# Problems in binder design: a strand and two helices against a DUF6894 domain

The target is a DUF6894 domain-containing protein from Rhizobiaceae, and the sequence shown may be one domain of it. The binder is a small designed protein of 89 residues.

Target sequence: MPHFYFNLVDHEGFSGGEEAYAFPDVATALVEAEIVLAEMALDGLPQGPLGRLEVEVLDEARVCVGKVSLELRRQIFP

Starting binder sequence: MKRRRGFSLEIERVGPGIWRITSTVVDDDDNIELILTDTVPTDDPDIIKEVVLNQSRIFFLLVGILLGDDDDKIDEFKELRRERRRRLQ

The predicted pose of the binder on its target:
Amino acid sequence: MPHFYFNLVDHEGFSGGEEAYAFPDVATALVEAEIVLAEMALDGLPQGPLGRLEVEVLDEARVCVGKVSLELRRQIFP
Amino acid sequence: MKRRRGFSLEIERVGPGIWRITSTVVDDDDNIELILTDTVPTDDPDIIKEVVLNQSRIFFLLVGILLGDDDDKIDEFKELRRERRRRLQ
Repeated sequence: MPHFYFNLVDHEGFSGGEEAYAFPDVATALVEAEIVLAEMALDGLPQGPLGRLEVEVLDEARVCVGKVSLELRRQIFP
Repeated sequence: MKRRRGFSLEIERVGPGIWRITSTVVDDDDNIELILTDTVPTDDPDIIKEVVLNQSRIFFLLVGILLGDDDDKIDEFKELRRERRRRLQ
């Protein structure tokens, strides 16, 4: 079963990427990345017009096999 | 019940063997834009289809949770997390 790394990025920096996790394919690993992204959003949604979260999925050779990102933009009110 | 939202889903081949799937909602009432983007380096149509379906499910949950007052979406997300845990067994 192939293994994947997950690099997490938010406005505070980079985390994850130390452990590999087994999934049957890239699509299943991306499902997990989307769930991780949603958890990040619920725990600390970025503030301001440039809030962005990202999860990068890498294979065993550390090559990117997919990336998911979430962005929330807000207009500034007078 | 009335909400002023524009939804879009874009599925684009952005290069040889690279696809980008983008869901966007614009909420005119709160002047908010929520964008979920997947970039997948594959030409396998079965993988692309699965990613589109999963992204749509997650995006709809996030819209309900982050842009609405839909407590049912929080419960749906919790169940999705339980499904993830079962896959790891």

Every structure here is modelled, and every verdict comes from computed interface scores, not measured affinities.

The site has two parts. One is a target strand, V65 to Q75, with the hydrophobic residues L70 and L72 and the basic residues K67, R73 and R74. The other is a target helix, V26 to L42, which mixes hydrophobic residues (V31, I35, A38, L42) with acidic ones (E32, E34, E39).

The binder meets the target strand with its own strand, N31 to P41. Backbone hydrogen bonds pair N31 with Q75, E33 with R73, I35 with E71, T37 with S69 and T39 with K67, so the strands run antiparallel. Binder helix 1 (I47 to L66) and helix 2 (F77 to R84) cover the target helix.

In each problem, changes are made to the template, the best design so far. A mutant predicted to bind better becomes the next template; otherwise the template stays.

## The pairing strand and helix 1

Problem: Is this binder a worse binder after L34T/I47V than the template is?

Solution: Yes, it is predicted to bind much worse, and the template stays. In the template, binder L34 sits on the strand against target L70 and L72, while I47 on helix 1 touches target A27. The mutant gives no pose reliable enough to read new contacts from. A likely factor is that threonine is smaller and more polar than the leucine that faced two target leucines, but I47V is not separated from it.

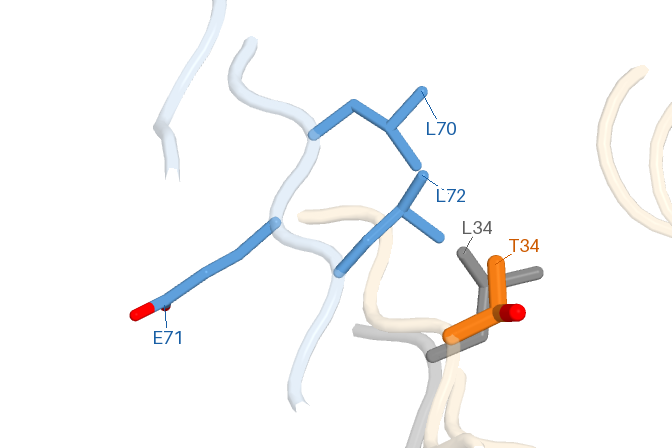
Close-up of L34T, with target residues L70, E71 and L72; the old side chain is gray, the new one orange and the target blue. Here and below, any dashes link polar atoms that lie close in one sampled model; the text goes by what most predictions agree on, which may be fewer bonds.

Problem: Evaluate the effect of E33F/L62V on the affinity of the binder for the target.

Solution: Predicted affinity decreases, and the template stays. Binder E33 pairs with target R73 twice, through a backbone hydrogen bond and a salt bridge. F33 keeps the backbone bond, loses the salt bridge and leans on Q75 instead. On helix 1, L62 touches target A38 and L70, and the shorter V62 keeps only A38. Binder L66 gains L42, while I35 loses R73. The lost charge pairing probably contributes, since phenylalanine carries no charge to offer an arginine.

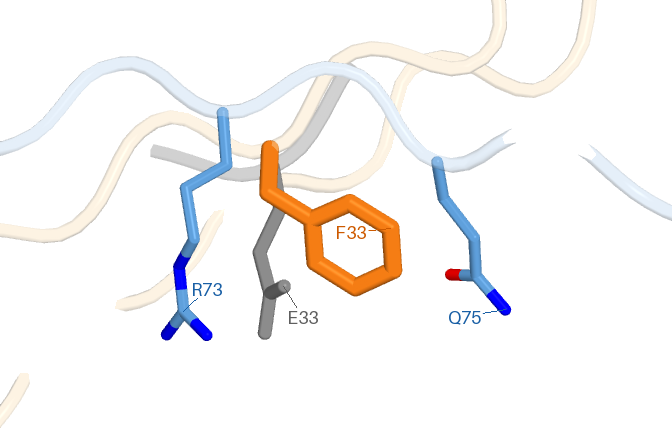
Close-up of E33F, with target residues R73 and Q75.

## The two helices over the target's helix

Problem: Is it correct to say that the E50D/F77Y mutant outperforms the template in binding the target?

Solution: Incorrect; it is predicted to underperform, and the template stays. F77, on binder helix 2, touches target I35, A38, E39 and L42, and Y77 keeps only L42. On helix 1, E50 rests against target A27, which the shorter D50 scarcely reaches. Tyrosine's added hydroxyl may suit this largely hydrophobic patch less well than plain phenylalanine does, though the two changes are not tested apart.

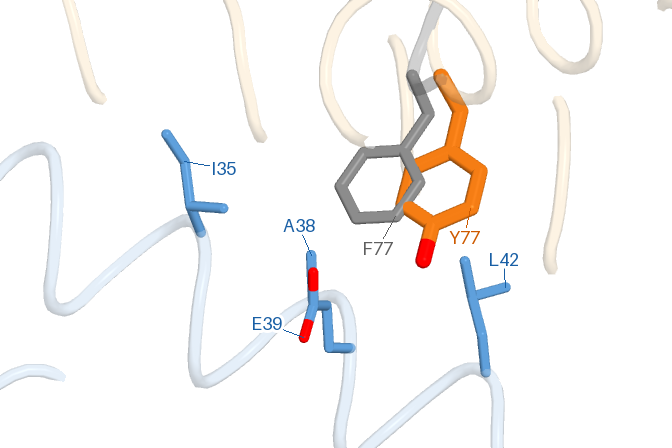
Close-up of F77Y, with target residues I35, A38, E39 and L42.

Problem: Is this binder a worse binder after E50Q/L66H than the template is?

Solution: Yes, it is predicted to bind worse, and the template stays. Binder L66 lies near the end of helix 1 against target L45. H66 keeps that contact and its side chain adds a hydrogen bond to the backbone of target A41. Q50 trades E50's contact with A27 for a marginal one with V31. A gained hydrogen bond therefore accompanies a loss. Histidine is more polar than leucine, which may count against it beside L45, but the contacts do not settle the matter.

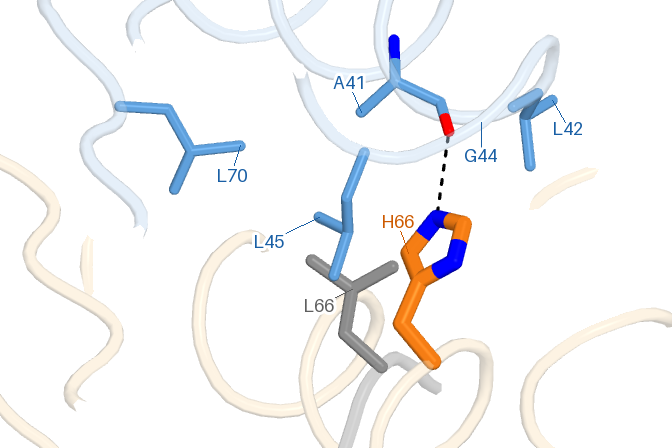
Close-up of L66H, with target residues A41, L42, G44, L45 and L70.

Problem: Evaluate the effect of E50D/L62H/I65Y/F77Y on the affinity of the binder for the target.

Solution: Predicted affinity decreases by a large margin, and the template stays. Before the changes, E50 touches target A27, L62 touches A38 and L70, I65 touches L42, and F77 spans I35, A38, E39 and L42. The mutant has no trustworthy pose, so its contacts cannot be compared. E50D/F77Y alone has a smaller predicted loss, which suggests that L62H, I65Y or both add to the damage.

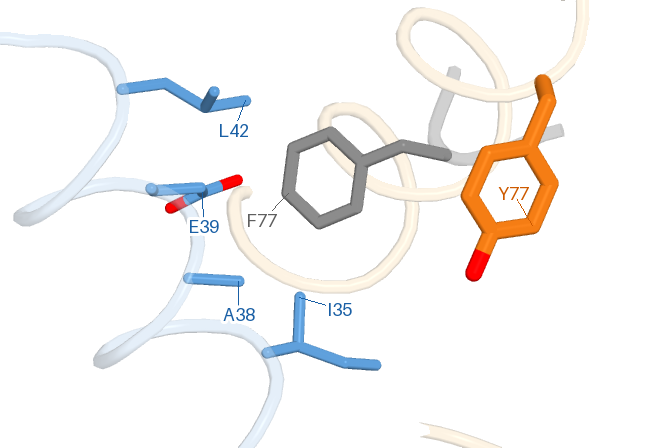
Close-up of F77Y, with the mutant laid onto the earlier design's pose and target residues I35, A38, E39 and L42.

## The strand beside K67 and V65

Problem: Is it correct to say that the T39I/L80E mutant outperforms the template in binding the target?

Solution: Incorrect; predicted performance is on par, and the template stays. Binder T39 pairs with target K67 through the backbone, and I39 keeps that bond, as a side-chain swap can. On helix 2, L80 touches target I35, whereas E80 has no steady partner. Binder P41 gains a contact with G66. Losing L80's contact might be expected to cost something; the contacts do not show what, if anything, offsets it.

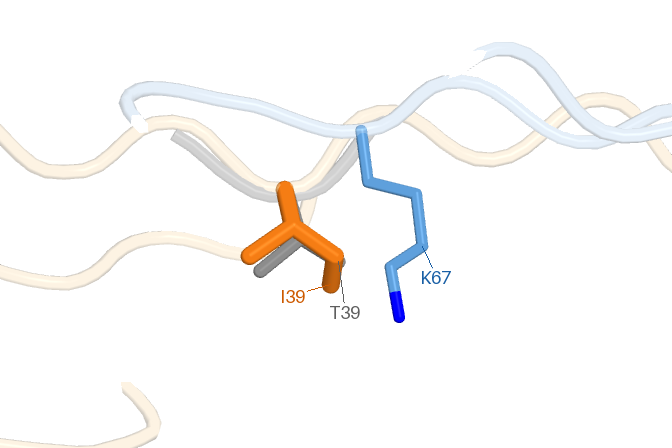
Close-up of T39I, with target residue K67.

Problem: Is this binder a worse binder after I32W/E33L/L36K/D38K than the template is?

Solution: Yes, it is predicted to bind much worse, and the template stays. All four residues lie on the binder strand. I32 only grazes target L72, R73 and R74; E33 forms the salt bridge with R73; L36 touches L70; and D38 sits close to E34, a like charge, while also touching V68. No reliable pose survives. Putting a charged lysine where L36 met a leucine is one plausible cause among several. K38 has the opposite charge to E34, but this mutant cannot show whether that helps.

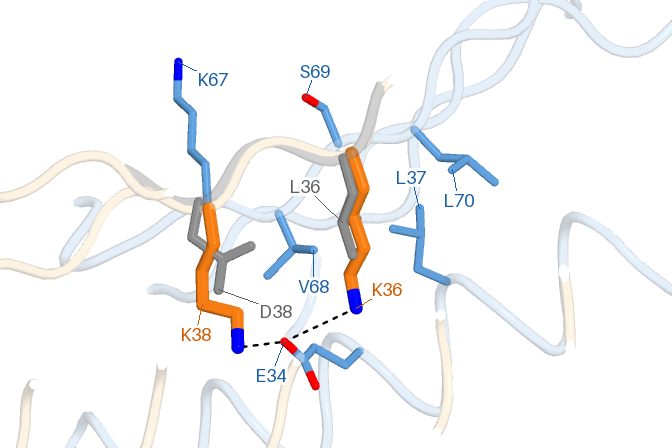
Close-up of D38K and L36K, with target residues E34, L37, K67, V68, S69 and L70.

Problem: Evaluate the effect of T39I/P41Y on the affinity of the binder for the target.

Solution: Predicted affinity increases, and this mutant becomes the template, carrying I39 and Y41 forward. At the end of the binder strand, P41 touches only target V65. Y41 covers C64, V65 and G66 and adds a backbone-to-backbone hydrogen bond with V65. I39 again keeps the backbone bond with K67, and V51 on helix 1 gains L30. Tyrosine's larger aromatic side chain probably explains part of the wider contact at position 41.

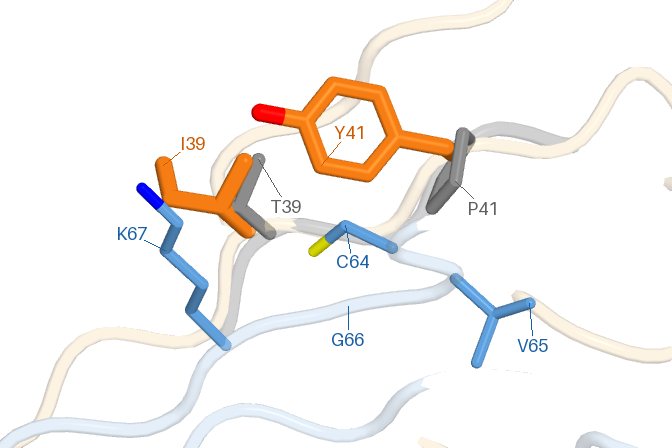
Close-up of P41Y and T39I, with target residues C64, V65, G66 and K67.

## Around the target's acidic residues

Problem: Is it correct to say that the L62S/R84V mutant outperforms the template in binding the target?

Solution: Incorrect; it is predicted to underperform badly, and the template stays. Binder R84, on helix 2, touches target E32 and I35 and forms a salt bridge with E32. V84 touches V31 instead. L62's contacts with A38 and L70 shrink to S62 grazing A38. Binder R85 picks up a salt bridge with E32 and V51 gains A27, but I47 loses A27 and F77 loses L42. Small, polar serine is a poor stand-in for leucine between hydrophobic neighbors, which likely accounts for some of the loss.

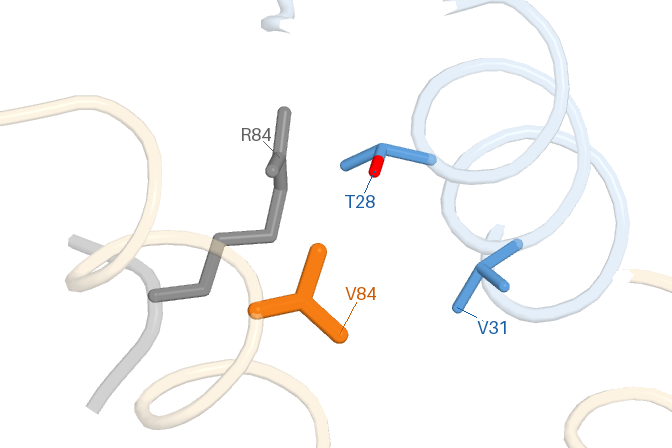
Close-up of R84V, with the old binder laid onto the new pose and target residues T28 and V31.

Problem: Is this binder a worse binder after E33D/L36T/Y41L/F77W than the template is?

Solution: Yes, it is predicted to bind worse, and the template stays. D33 keeps the backbone bond with target R73 and adds one with R74, but its salt bridge shifts from R73 to R74. T36 still touches L70, and W77 keeps all four of F77's contacts. L41 holds V65 but loses C64 and G66. Elsewhere, I35 gains E71, T37 gains a backbone hydrogen bond to S69, and L62 gains L42. Against that, N31 loses its backbone bond with Q75 and its contact with F77, and I32 loses L72. The weakened strand end may matter most, though four changes are mixed here.

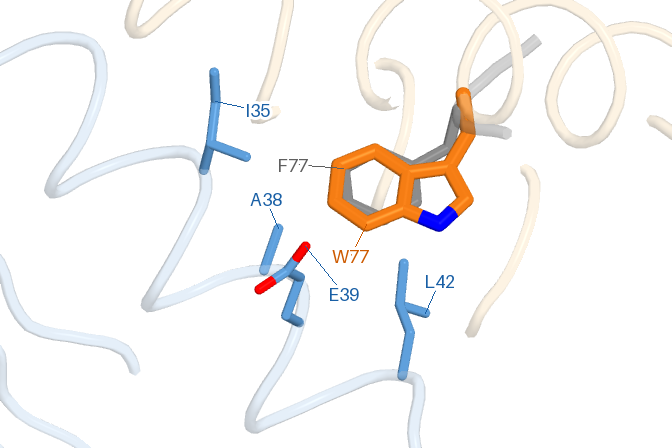
Close-up of F77W, with target residues I35, A38, E39 and L42.

Problem: Evaluate the effect of D38R/I39L on the affinity of the binder for the target.

Solution: Predicted affinity decreases, and the template stays. Binder D38 touches target V68 and sits near E34, negative beside negative. R38 replaces that with a salt bridge to E34 and still touches V68, while L39 keeps the backbone bond with K67. Elsewhere, V51 swaps L30 for A27, I58 gains I35, L88 gains Y21, N31 loses F77 and I32 loses R74. The local charge match improves and the prediction still falls; the contacts do not clearly explain why.

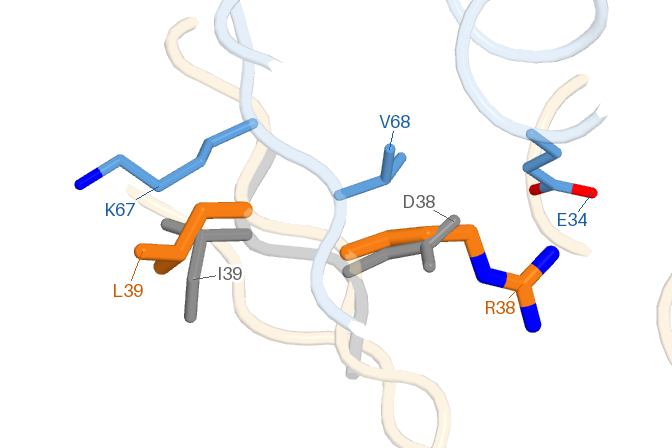
Close-up of D38R and I39L, with target residues E34, K67 and V68.

Problem: Is it correct to say that the D38S/N54A mutant outperforms the template in binding the target?

Solution: Correct; it is predicted to outperform the template and replaces it, so S38 and A54 join I39 and Y41. S38 forms a hydrogen bond to target E34 where D38 had placed a like charge, though it gives up V68. On helix 1, A54 touches V31 just as N54 did. Binder Q55 gains a backbone hydrogen bond to E34, and I58 gains I35. Removing a negative charge beside E34 is a likely benefit, but the share due to N54A is unknown.

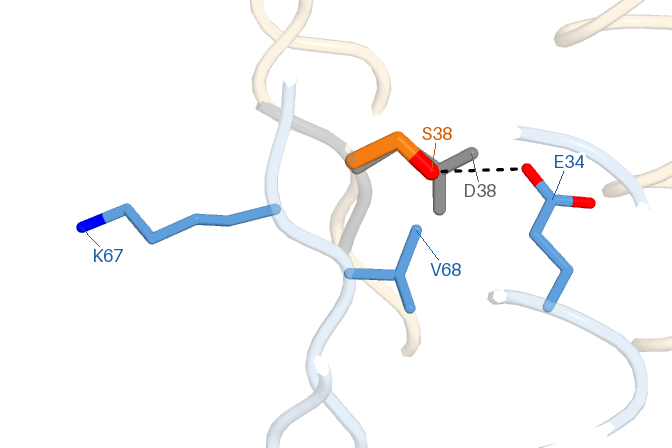
Close-up of D38S, with target residues E34, K67 and V68.

Problem: Is this binder a worse binder after A54K/Q55Y/F77Y/R81Q than the template is?

Solution: Yes, it is predicted to bind much worse, and the template stays. K54 only grazes target T28 and V31. Y55 grazes E34, without Q55's backbone hydrogen bond. Y77 keeps A38 and L42 but loses I35 and E39. R81, on helix 2, had touched I35 and E39 and formed a salt bridge with E39; Q81 keeps only the touch on E39. S38, L80 and R84 also lose contacts with E34, I35 and the backbone of T28. N31, L36 and V51 gain Q75, V68 and A27. Neutral glutamine cannot replace arginine's salt bridge, which probably contributes.

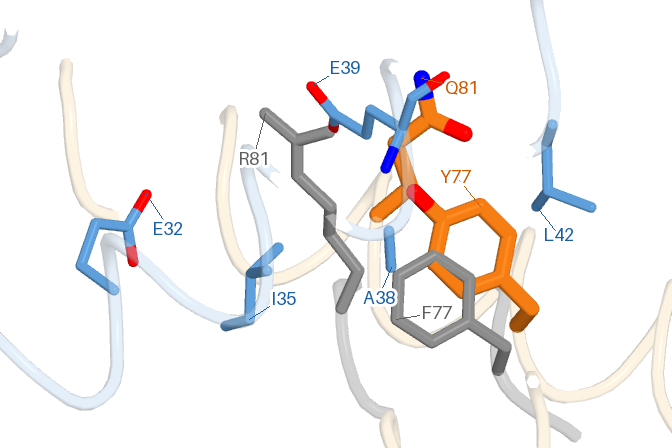
Close-up of F77Y and R81Q, with target residues E32, I35, A38, E39 and L42.

## The hydrophobic center and the strand's edge

Problem: Evaluate the effect of L34Q/F77R on the affinity of the binder for the target.

Solution: Predicted affinity decreases by a large margin, and the template stays. On the binder strand, Q34 keeps target L72 but loses L70. On helix 2, R77 keeps only L42 of F77's four contacts. The neighbors suffer too: L62 loses L70, and R81 loses both I35 and its salt bridge with E39. The likely reason is that a polar and a charged side chain replace two hydrophobic ones in a mostly hydrophobic region.

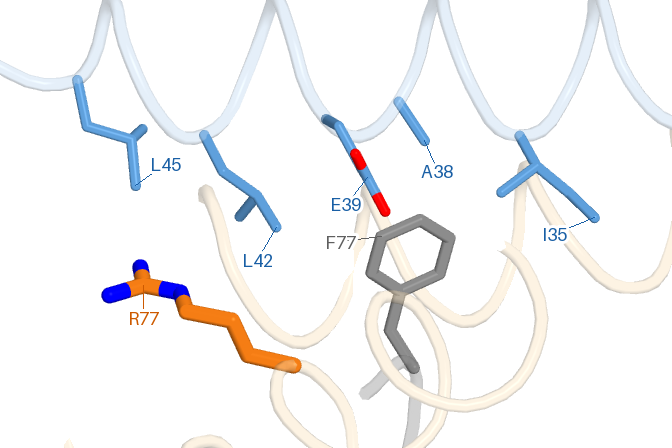
Close-up of F77R, with target residues I35, A38, E39, L42 and L45.

Problem: Is it correct to say that the N31M/V40L/A54S/F77L mutant outperforms the template in binding the target?

Solution: Correct; it is predicted to outperform the template and replaces it, carrying all four changes forward. M31 keeps the backbone bond with target Q75 and now also covers Q75, I76 and F77. L40 touches L30, as V40 did. S54 keeps V31 and adds a hydrogen bond to E34. L77 touches only A38, fewer residues than F77 did, but I74 gains L42 and R81 gains a salt bridge with E32. S38 loses its bond to E34, and I58 loses E34 and I35. Methionine's longer, hydrophobic side chain plausibly helps at the strand's edge, though the four changes are not separated.

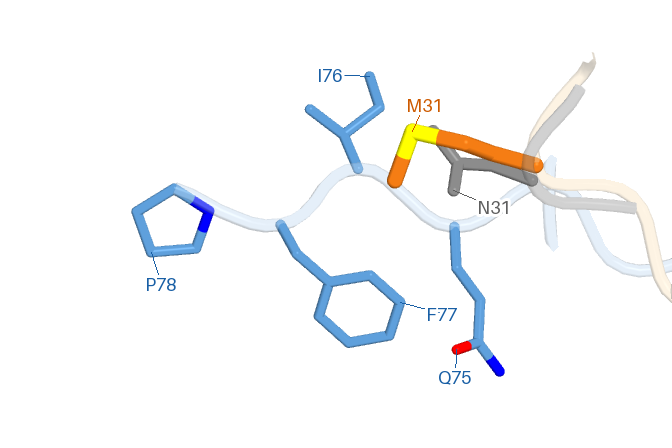
Close-up of N31M, with target residues Q75, I76, F77 and P78.

Problem: Is this binder a worse binder after E33F/S54E/L62S/I74M than the template is?

Solution: Yes, it is predicted to bind much worse, and the template stays. As before, F33 keeps the backbone bond with target R73, loses the salt bridge and turns to Q75. E54 keeps V31 but not the hydrogen bond to E34. S62 grazes A38 and loses L70, while M74 still touches L42. S38 regains its hydrogen bond to E34, and I58 regains E34 and I35, yet the prediction still drops sharply. Losing the charge partner of R73 is one probable cause, alongside the smaller side chain at position 62.

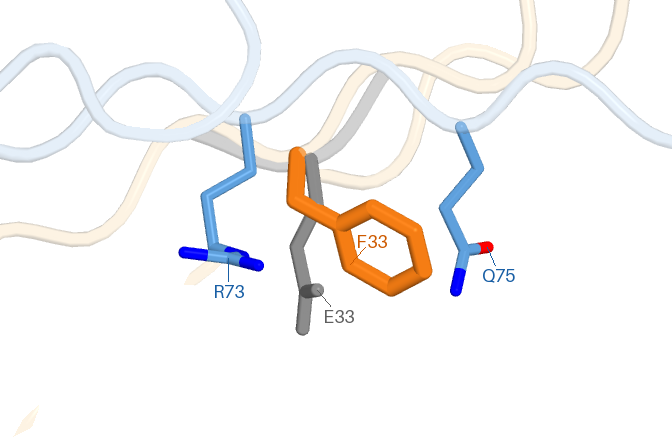
Close-up of E33F, with target residues R73 and Q75.

## The start of helix 1 and the end of helix 2

Problem: Evaluate the effect of E50Q/R87E on the affinity of the binder for the target.

Solution: No discernible effect on predicted affinity, and the template stays. Early in helix 1, Q50 touches target A27 just as E50 did. R87, late in helix 2, has no steady target contact, and neither does E87. Binder I58 gains I35. With so little altered at the interface, a level result is unsurprising, even though R87E reverses a charge.

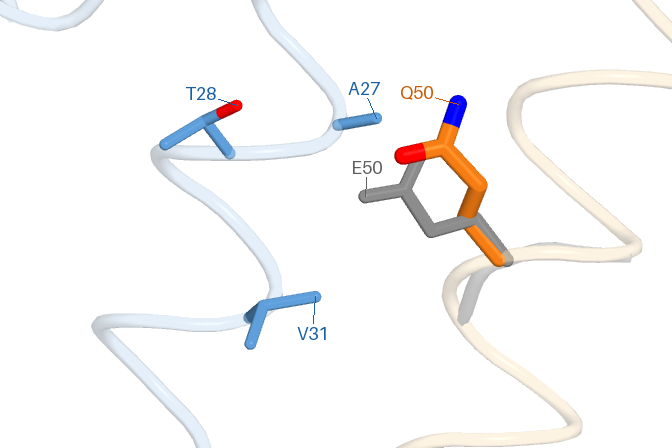
Close-up of E50Q, with target residues A27, T28 and V31.

Problem: Is it correct to say that the Y41R/L88M mutant outperforms the template in binding the target?

Solution: Incorrect; it is predicted to underperform, and the template stays. R41 keeps the backbone bond and side-chain contact with target V65 but gives up C64 and G66. At the end of helix 2, L88 touches F23, P24 and T28, and M88 keeps only F23. V51 gains A27 and I58 gains E34, while E50 now lies near D25, a like charge. Arginine lacks tyrosine's aromatic ring, which may be why the strand end is covered less well.

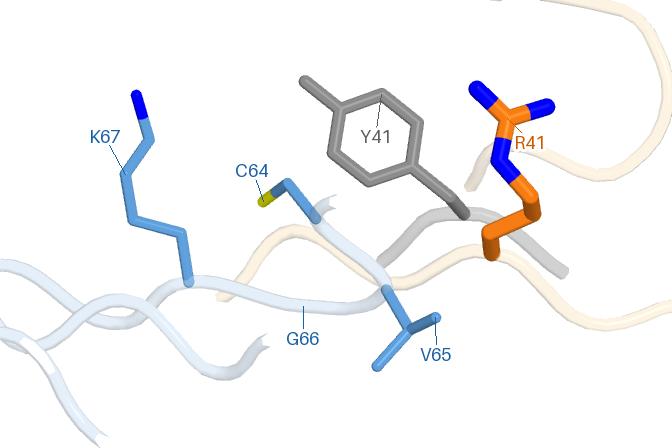
Close-up of Y41R, with target residues C64, V65, G66 and K67.

Problem: Is this binder a worse binder after L34Y/T37E/E50Y/R84H than the template is?

Solution: Yes, it is predicted to bind much worse, and the template stays. Y34 keeps target L72 but loses L70. E37 keeps the backbone bond with S69, and Y50 touches V31 as well as A27. H84 still bonds to the backbone of T28 and touches T28, V31, E32 and I35, but a hydrogen bond to E32 replaces R84's salt bridge. L62 gains A41 and L42, and I58 gains E34. Meanwhile E33 loses its salt bridge with R73, I47 loses V26 and I74 loses L42. The weakened charge pairing at E32 and R73 probably plays a part.

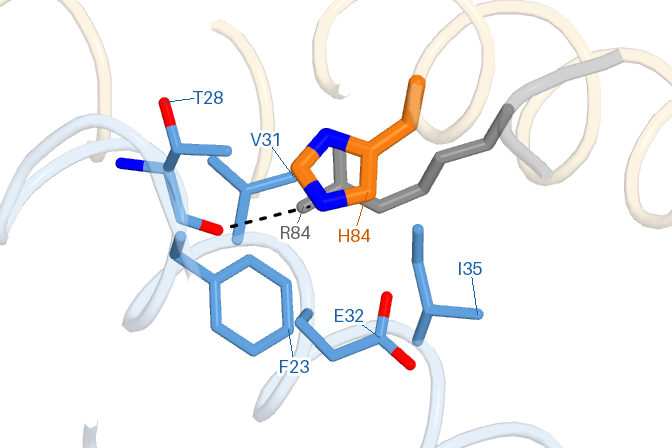
Close-up of R84H, with target residues F23, T28, V31, E32 and I35.

The last template is therefore the best design overall. It differs from the start by N31M, D38S, T39I, V40L, P41Y, N54S and F77L, and is predicted to bind far better.

Best binder sequence: MKRRRGFSLEIERVGPGIWRITSTVVDDDDMIELILTSILYTDDPDIIKEVVLSQSRIFFLLVGILLGDDDDKIDELKELRRERRRRLQ

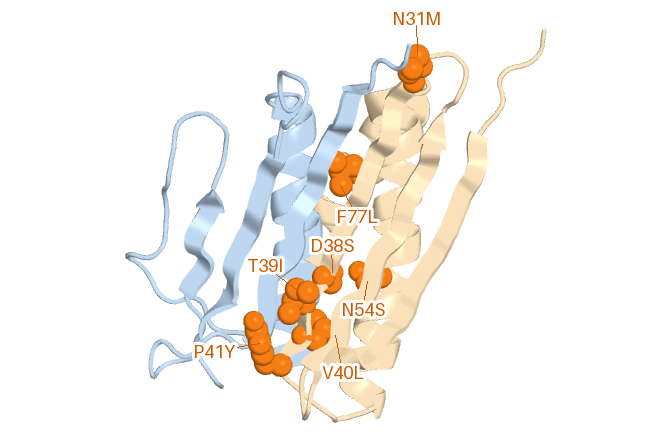
The whole final complex, with the target pale blue, the binder pale orange and the side chains that differ from the start shown as orange spheres.

## What this target wants from a binder

No change is tried alone, so these lessons are patterns in predictions, not proofs.

The predictions favor a binder strand that pairs with target V65 to Q75 and carries the right side chains along it. Position 34 favors leucine against L70 and L72: threonine, glutamine and tyrosine all appear in mutants with large losses. Position 33 favors glutamate, paired with R73; phenylalanine, leucine and aspartate all appear in losing mutants. At the strand's ends, methionine at 31 and tyrosine at 41 arrive with gains, and replacing Y41 with leucine or arginine accompanies losses.

On helix 1, position 62 favors leucine, touching A38 and L70. Valine, histidine and serine there all come with losses. Position 54 favors something small: alanine and serine occur in improved designs, lysine and glutamate in much poorer ones. Position 50 looks more tolerant, at least of glutamine.

On helix 2, the predictions favor arginine at 81 and 84, facing E32 and E39. Position 77 favors a hydrophobic residue. Leucine sits in the best design, while tyrosine and arginine appear only in losing mutants; tryptophan's case is unclear, because it keeps its contacts in a mutant that loses.

Avoid polar or charged replacements where the binder meets L70, L72, A38 and L42, and avoid a negative charge beside E34. Opposite charge is not enough by itself, however: R38 forms a salt bridge with E34 in a mutant predicted to be worse, whereas the small, neutral S38 belongs to a better one.